The target is Pcc1, an archaeal protein annotated as a transcription factor: MRNNMNKTILLTINIPFKDKKEMHNAFLALQPELNFKGRAKISLKENNESSSLTIYIEAKDLASLHAAVGSQLRALKVITGVQNFSED

The starting binder is a 126-residue nanobody: QVQLQESGGGLVMTGGSLRLSCAVSGRTFNISFVAWFRQAPGKEREFVSGMRWLDGTTYSADSVKDRFTISRDKTKNTVYLQMNSLKPEDTAVYYCAAAIFVLPDEVGRPSKYDYWGQGTQVTVSS

Here is the predicted structure of the unmutated complex.
Amino acid sequence: MRNNMNKTILLTINIPFKDKKEMHNAFLALQPELNFKGRAKISLKENNESSSLTIYIEAKDLASLHAAVGSQLRALKVITGVQNFSED
Amino acid sequence: QVQLQESGGGLVMTGGSLRLSCAVSGRTFNISFVAWFRQAPGKEREFVSGMRWLDGTTYSADSVKDRFTISRDKTKNTVYLQMNSLKPEDTAVYYCAAAIFVLPDEVGRPSKYDYWGQGTQVTVSS
């Protein structure tokens, strides 16, 4: 039997990349955005087979979720913009 | 990149108590859930108790929830399993495991855990 004594909001975001190199670069670039101070937790998983990055967000409330999602999307917009410009 | 080291196992009499420790080291910021599993000879590995890192929510198997308590020391990245009122049926190798992420209804599935310790033996004698 499982006991869940708190209502935590769980969000999963899966982002495909062109190849494993761009996926791994994004994984590394997102590391500084992890571990919000007690309001939300962000975890990252690389899926080498699909060249995709999964972002897991656990948040205590909607405001914390919004902030965590926003930080990830802003970072991803920068990362994907750089990858597009450096496409050779 | 994450290492788990169990300690505190041993031999104890029925009705006794034991506290297991799991030291979590390496890239611990990416771990969201830590759990104890156990495996008795000839049996499959089974979930004992686990804890979500964000808010401290705990999960325990029905067979142990009144006797075992999971806790942690955030400053030491250490998770504990306090085992009271031990029975011979609790005899097993106890493993600490950590997941990058696991859903609440999947916490009992060993395949959802990304890192495992080497295990510590607990033997409960009559």
């Amino acid at each position: 039997m499982r006991n869940n004594m708190n209502k935590t909001i769980l969000l999963t975001i899966n982002i495909p990349f062109k190849d494993k190199k761009e996926m791994h670069n994004a994984f590394l670039a997102l590391q500084p955005e992890l571990n919000f101070k007690g309001r939300a937790k962000i975890s990252l998983k690389e899926n080498n087979e699909s060249s995709s990055l999964t972002i897991y967000i656990e948040a205590k409330d909607l405001a914390s979720l919004h902030a965590a999602v926003g930080s990830q999307l802003r970072a991803l917009k920068v990362i994907t913009g750089v990858q597009n410009f450096s496409e050779d | 990149q994450v290492q788990l080291q169990e300690s505190g196992g041993g031999l104890v009499m029925t009705g006794g108590s034991l506290r297991l420790s799991c030291a979590v080291s390496g890239r611990t910021f990416n771990i969201s859930f830590v759990a104890w599993f156990r495996q008795a000879p000839g049996k499959e590995r089974e979930f004992v108790s686990g804890m979500r890192w964000l808010d401290g929510t705990t999960y325990s198997a029905d067979s142990v929830k009144d006797r075992f308590t999971i806790s942690r020391d955030k400053t030491k990245n250490t998770v504990y399993l306090q085992m009271n009122s031990l029975k011979p049926e609790d005899t097993a190798v106890y493993y600490c495991a950590a997941a990058i992420f696991v859903l609440p209804d999947e916490v009992g599935r060993p395949s959802k855990y990304d890192y495992w310790g080497q295990g510590t033996q607990v033997t409960v004698s009559s």

The site of interest lies mostly on the target's strands, including Leu10, Ala40, Lys41, Ser43, Lys45, Tyr56 and Glu58, with helical Gln31 and Leu34 and loop residues Thr8, Arg39 and Lys60 nearby. Every structure and outcome here is a prediction, with no affinity measurement behind it.

Numbering is sequential along each chain rather than by an antibody scheme. All mutations are in the nanobody's binding loops, CDR1 to CDR3, and each trial is compared with the baseline, the best design so far.

## Trial 1: Positions 29 and 101

What happens when Phe29Ile in CDR1 and Phe101Gln in CDR3 remove two aromatic rings? The starting design has no reliable docked pose, so neither ring has known contacts.

Result: A predicted loss. The pose stays uncertain, and either mutation could be responsible.

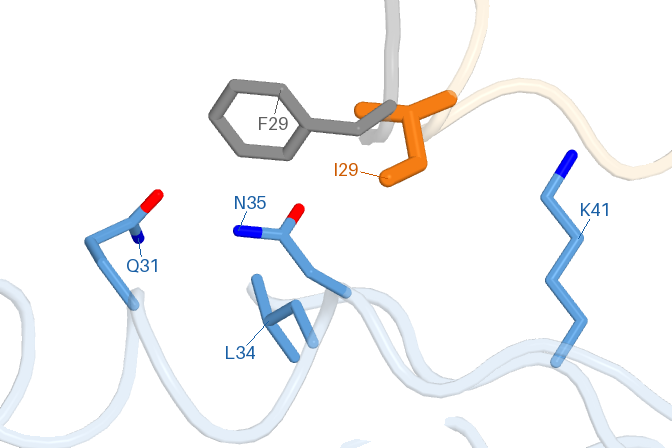
Phe29Ile near target Gln31, Leu34 and Lys41, with the old side chain gray, the new one orange and target residues blue. In every panel, a dashed line is a polar contact in that particular model; a bond that most other predictions lack is treated as absent in the text.

## Trial 2: Position 31

Does Ile31Arg, a positive charge in CDR1, suit this target? The isoleucine's partners are unknown.

Result: Computed binding goes down. The position may prefer a compact hydrophobic side chain, but there is no dependable pose to check.

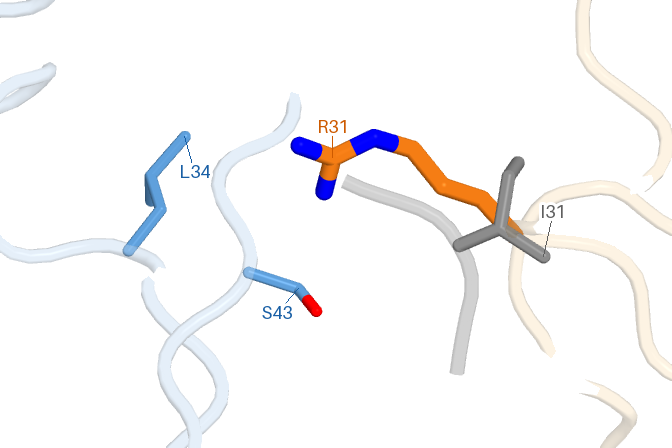
Ile31Arg with target Leu34 and Ser43.

## Trial 3: Positions 54 and 57

How does CDR2 respond to the longer, more flexible side chains of Leu54Met and Thr57Gln? Neither original residue has established contacts.

Result: The pair scores below the baseline, and no trustworthy contacts explain why.

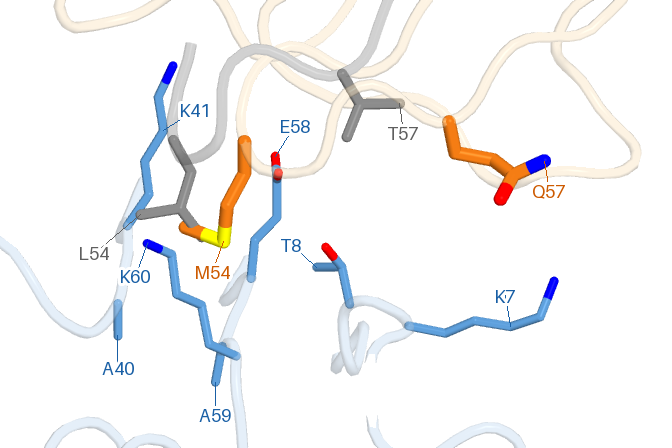
Leu54Met and Thr57Gln with target Thr8, Lys41, Glu58 and Lys60.

## Trial 4: Positions 31 and 105

What if Ile31Leu moves a side-chain branch in CDR1 while Asp105Ser removes a CDR3 charge? Neither old residue can be placed against the target.

Result: Together they are predicted to impair binding. Docking remains unclear, and their effects cannot be separated.

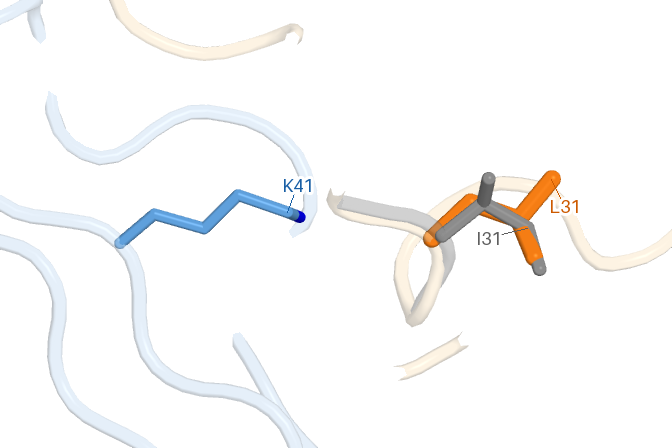
Ile31Leu with target Lys41.

## Trial 5: Positions 100 and 104

What do two tryptophans, Ile100Trp and Pro104Trp, do to CDR3? The residues they replace have no assigned partners.

Result: The variant scores below the baseline, again without a settled pose. Added bulk or the loss of proline's backbone restraint may disturb the loop.

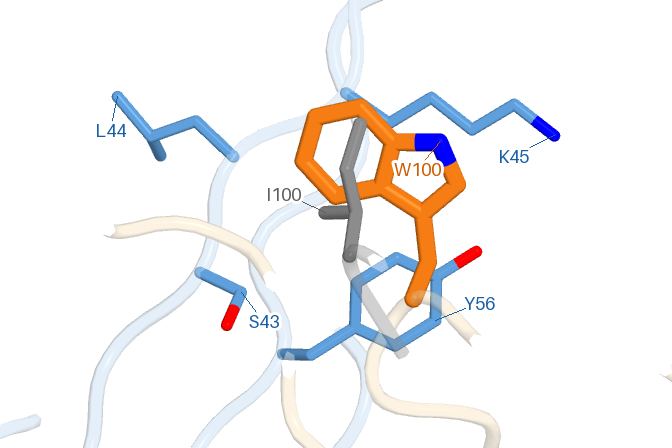
Ile100Trp with target Ser43, Lys45 and Tyr56.

## Trial 6: Position 101

How does Phe101Ile compare with the original ring, whose contacts are still undefined?

Result: Computed binding is about the same, so the phenylalanine stays. Ile101 does take up a position against target Thr54 and Tyr56, suggesting that a nonaromatic hydrophobic side chain can also lie on these strands.

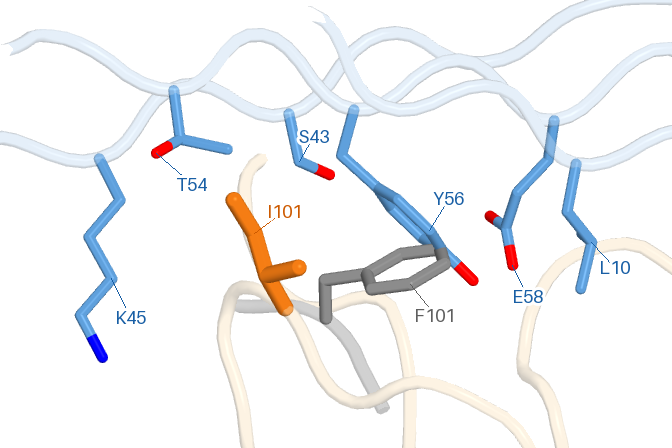
Phe101Ile with target Leu10, Thr54 and Tyr56.

## Trial 7: Positions 31 and 100

What follows when Ile31Trp enlarges CDR1 and Ile100Asn makes CDR3 more polar? Neither isoleucine has a known partner.

Result: A predicted loss, with no reliable pose. Arginine, leucine and tryptophan at position 31 have now all appeared in lower-scoring designs, though only arginine was tested alone.

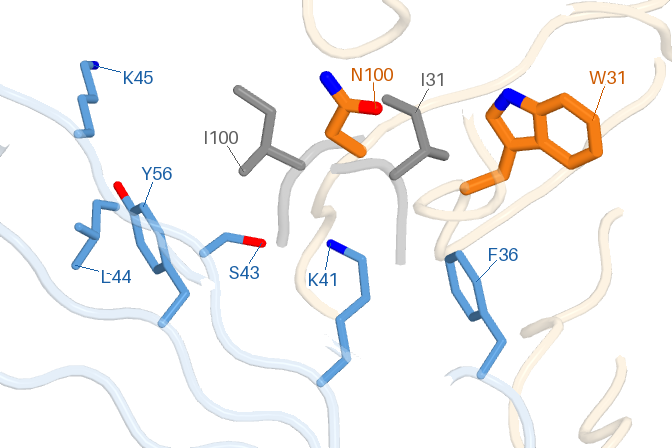
Ile100Asn and Ile31Trp with target Phe36, Lys41, Ser43 and Tyr56.

## Trial 8: Positions 55 and 101

What about Asp55Gly, which removes a CDR2 carboxylate, with Phe101His, which makes the CDR3 ring smaller and more polar? Contacts for both old residues are unresolved.

Result: Computed binding goes down and docking stays doubtful. A looser backbone or lost hydrophobic surface could contribute.

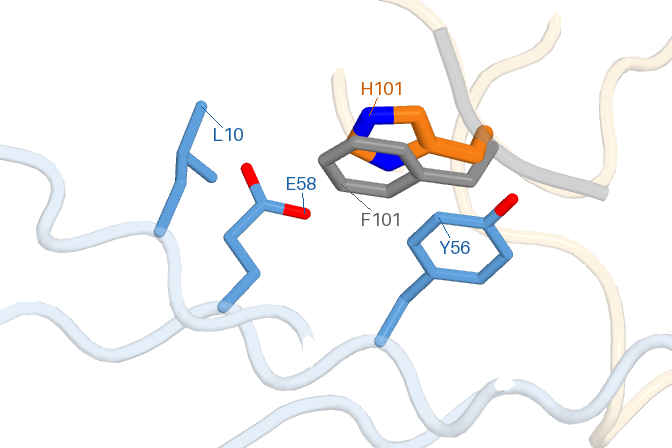
Phe101His with target Leu10, Tyr56 and Glu58.

## Trial 9: Position 55

Does side-chain length matter in CDR2? Asp55Glu keeps the charge and adds one carbon to a residue with no established partner.

Result: The mutation is predicted to impair binding. Although the pose is uncertain, this suggests that negative charge alone is not enough here.

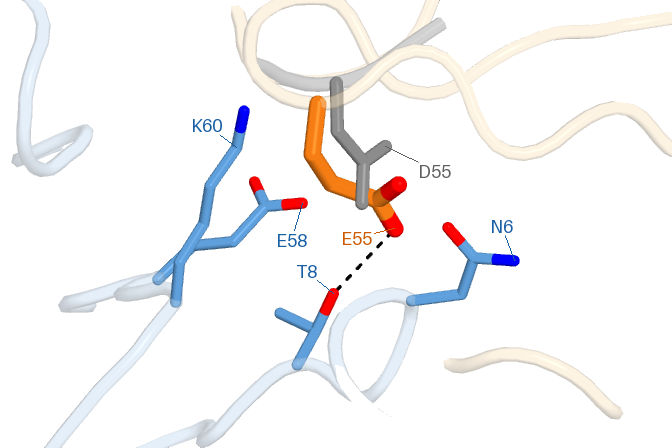
Asp55Glu with target Thr8, Glu58 and Lys60.

## Trial 10: Position 54

How does the shorter side chain of Leu54Val fare? What the leucine touches is still unclear.

Result: Valine scores below the baseline. It may offer too little hydrophobic surface, though no firm pose confirms this.

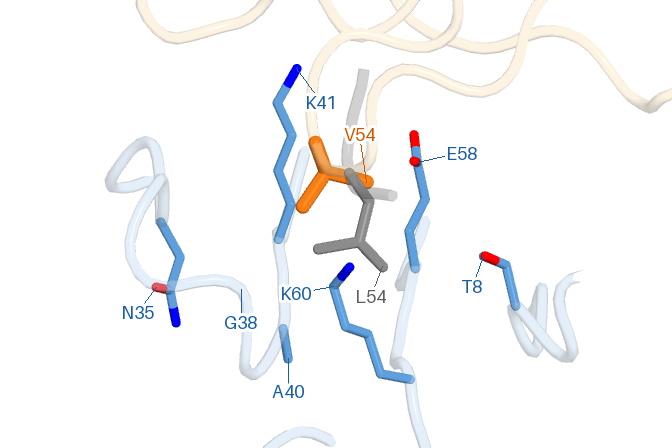
Leu54Val with target Ala40, Lys41, Glu58 and Lys60.

## Trial 11: Positions 52 and 101

What happens when Phe101Ile is joined by Arg52Tyr, which trades a CDR2 charge for a ring? The baseline gives dependable contacts for neither position.

Result: A predicted loss, and the docking seen with Phe101Ile alone disappears. Since that mutation was neutral by itself, Arg52Tyr is the likelier cause.

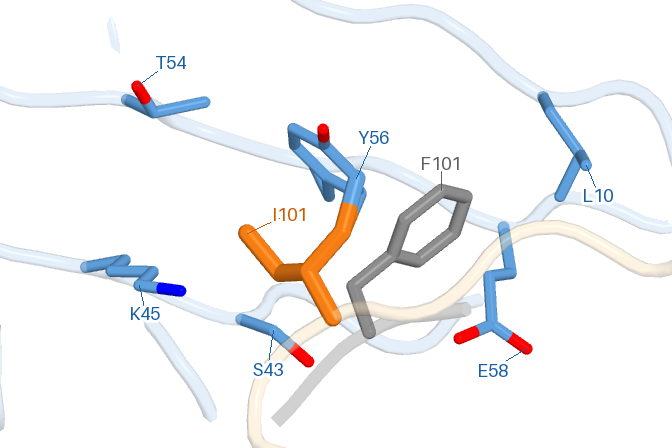
Phe101Ile with target Leu10, Thr54 and Tyr56.

## Trial 12: Position 59

What does Tyr59His, a smaller ring in CDR2, change? The tyrosine has no known target contacts.

Result: A predicted gain, and Tyr59His enters the baseline. The nanobody now has a defined pose, yet His59 makes no consistent contact with the target. The effect may be indirect, perhaps through the shape of CDR2.

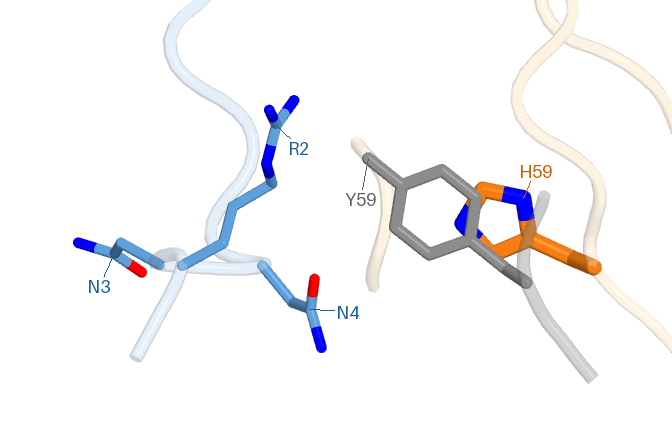
Tyr59His with target Arg2, Asn3 and Asn4.

## Trial 13: Positions 54 and 101

How do Leu54Tyr and Phe101Glu affect this pose? Leu54 rests against target Ala40, Lys41, Glu58 and Lys60, while Phe101 lies on target Leu10, Tyr56 and Glu58.

Result: Computed binding goes down sharply, and the pose is no longer reliable. Glu101 would put a negative charge on a partly hydrophobic patch beside target Glu58. That is a plausible cause, but the tyrosine may also contribute.

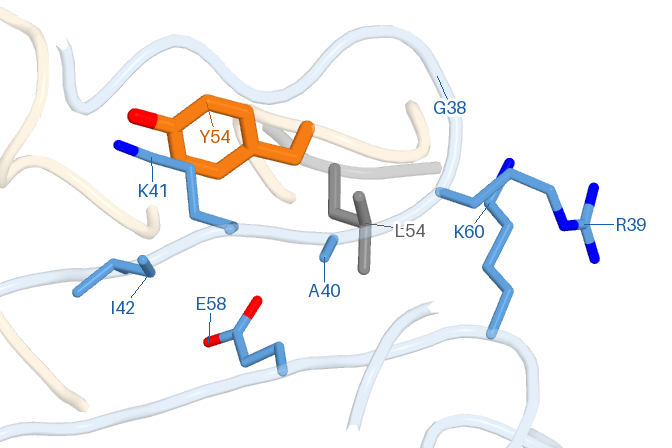
Leu54Tyr laid onto the earlier design's pose, with target Arg39, Ala40, Lys41, Glu58 and Lys60.

## Trial 14: Positions 53 and 54

What if Trp53Leu and Leu54Phe move CDR2's aromatic bulk along by one residue? Trp53 only grazes target Lys41, and Leu54 sits among target Ala40, Lys41, Glu58 and Lys60.

Result: The pair is predicted to improve binding, and both join the baseline. Phe54 keeps the leucine's partners and adds target Thr8, Phe36, Arg39 and Ala59. Leu53 has no lasting contact, and the backbone of binder Ile100 loses a hydrogen bond to target Ser43.

The flat ring probably fits well against the alanines and the hydrocarbon stems of the charged residues. Neither mutation was tested alone, so the credit stays with the pair.

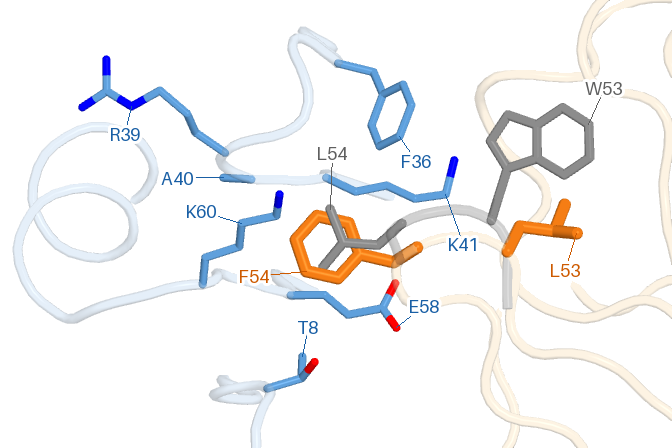
Leu54Phe and Trp53Leu with target Thr8, Phe36, Arg39, Ala40 and Lys41.

## Trial 15: Position 106

Does reversing a CDR3 charge with Glu106Arg matter? The glutamate has no persistent target contact.

Result: Computed binding is essentially unchanged, and the baseline stands. The arginine finds no regular partner either, which probably explains the indifference to charge.

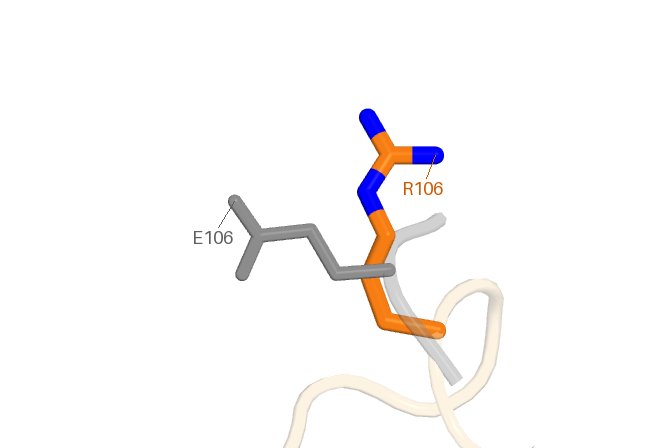
Glu106Arg, with no target residue close enough to draw.

## Trial 16: Positions 54 and 55

How does CDR2 take the larger ring of Phe54Trp together with the rigid Asp55Pro? Phe54 fills the patch around target Ala40, and Asp55 hydrogen-bonds to target Thr8.

Result: A large predicted loss, leaving no dependable pose. Proline's side chain cannot make that hydrogen bond and may bend the loop, while tryptophan may be too big. Either could explain the drop.

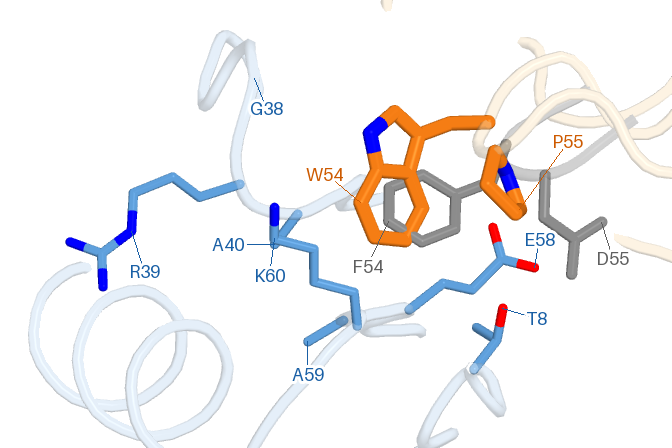
Phe54Trp and Asp55Pro with target Thr8, Arg39, Ala40 and Glu58.

## Trial 17: Positions 101 and 107

What do two hydroxyl side chains, from Phe101Ser and Val107Thr, do in CDR3? Phe101 covers target Leu10, Tyr56 and Glu58, whereas Val107 has no consistent partner.

Result: The variant scores far below the baseline, and its docking is uncertain. Serine is probably too small and polar to cover that patch, although Val107Thr could also affect the loop.

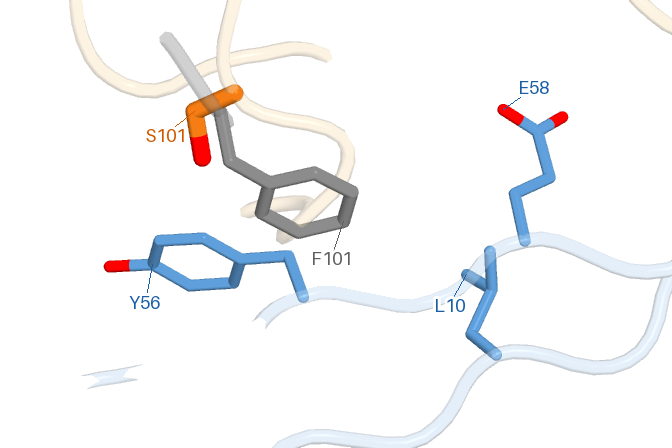
Phe101Ser with target Leu10, Tyr56 and Glu58.

## Trial 18: Positions 107 and 114

What comes of Val107Gln with Asp114Tyr, both in CDR3? Val107 makes no sustained target contact, and Asp114 forms a salt bridge with target Lys45.

Result: Together they are predicted to impair binding severely, and the pose becomes unreliable. Uncharged tyrosine cannot keep the salt bridge, a likely cost. However, both large drops in trials 17 and 18 involve replacing Val107, so it may have a structural role.

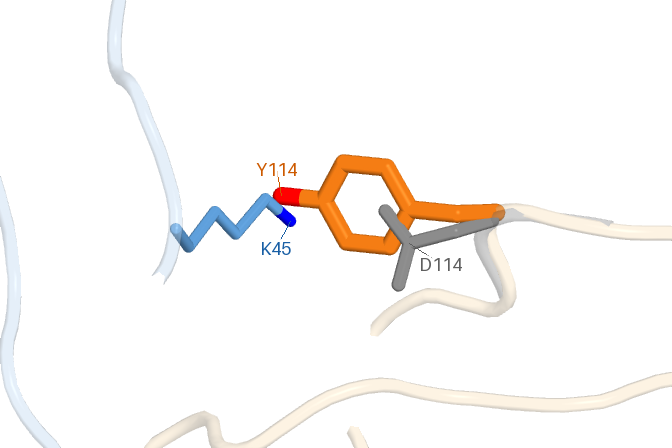
Asp114Tyr laid onto the earlier design's pose, with target Lys45.

## Trial 19: Positions 30 and 106

What happens when Glu106Arg is paired with Asn30Thr in CDR1? Asn30 hydrogen-bonds to the backbone of target Leu44, while Glu106 has no regular partner.

Result: Computed binding goes up, and both mutations are kept. The pose shifts: Thr30 just brushes target Gln31, Arg106 remains without a stable contact, and binder Ile100 no longer rests on target Lys45.

Because Glu106Arg alone was neutral, Asn30Thr probably drives the gain, by itself or in combination. The local contacts do not explain it, though the shift may seat the nanobody better overall.

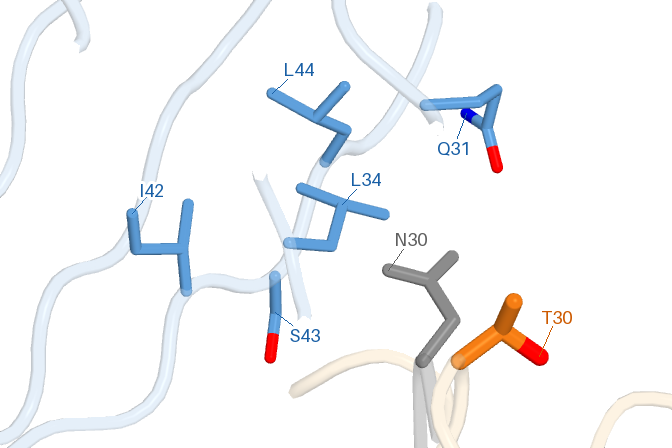
Asn30Thr with target Gln31, Leu34 and Leu44.

## What the target wants

The best design comes from trial 19 and carries Asn30Thr, Trp53Leu, Leu54Phe, Tyr59His and Glu106Arg. It scores far above the start, although its predicted interface is only moderately certain.

Its sequence is: QVQLQESGGGLVMTGGSLRLSCAVSGRTFTISFVAWFRQAPGKEREFVSGMRLFDGTTHSADSVKDRFTISRDKTKNTVYLQMNSLKPEDTAVYYCAAAIFVLPDRVGRPSKYDYWGQGTQVTVSS

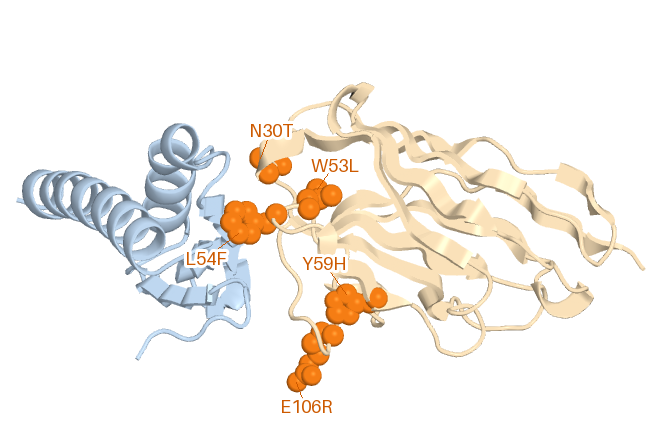
The final complex, with the target pale blue, the binder pale orange and side chains that differ from the start as orange spheres.

The predictions favor two hydrophobic anchors on the binder. Phe54 lies against target Thr8, Arg39, Ala40, Lys41, Glu58, Ala59 and Lys60, and Phe101 covers target Leu10, Ser43, Tyr56 and Glu58. Phenylalanine appears to suit both, and isoleucine was tolerated at 101 in the starting design.

Around these anchors, the models favor a short acidic Asp55 hydrogen-bonding to target Thr8, and an acidic Asp114 paired with target Lys45. In CDR1, Arg27 hydrogen-bonds to target Gln31, Phe29 rests on target Leu34, and the backbones of Phe29 and Ile31 hydrogen-bond to target Lys41. His59 and probably Thr30 help for reasons their contacts leave open.

The predictions argue against valine at binder position 54, glutamate at 55 and arginine at 31. With less certainty, since these came in pairs, they also disfavor polar or charged residues at 101, methionine, tyrosine or tryptophan at 54, and replacing Arg52, Val107 or Asp114.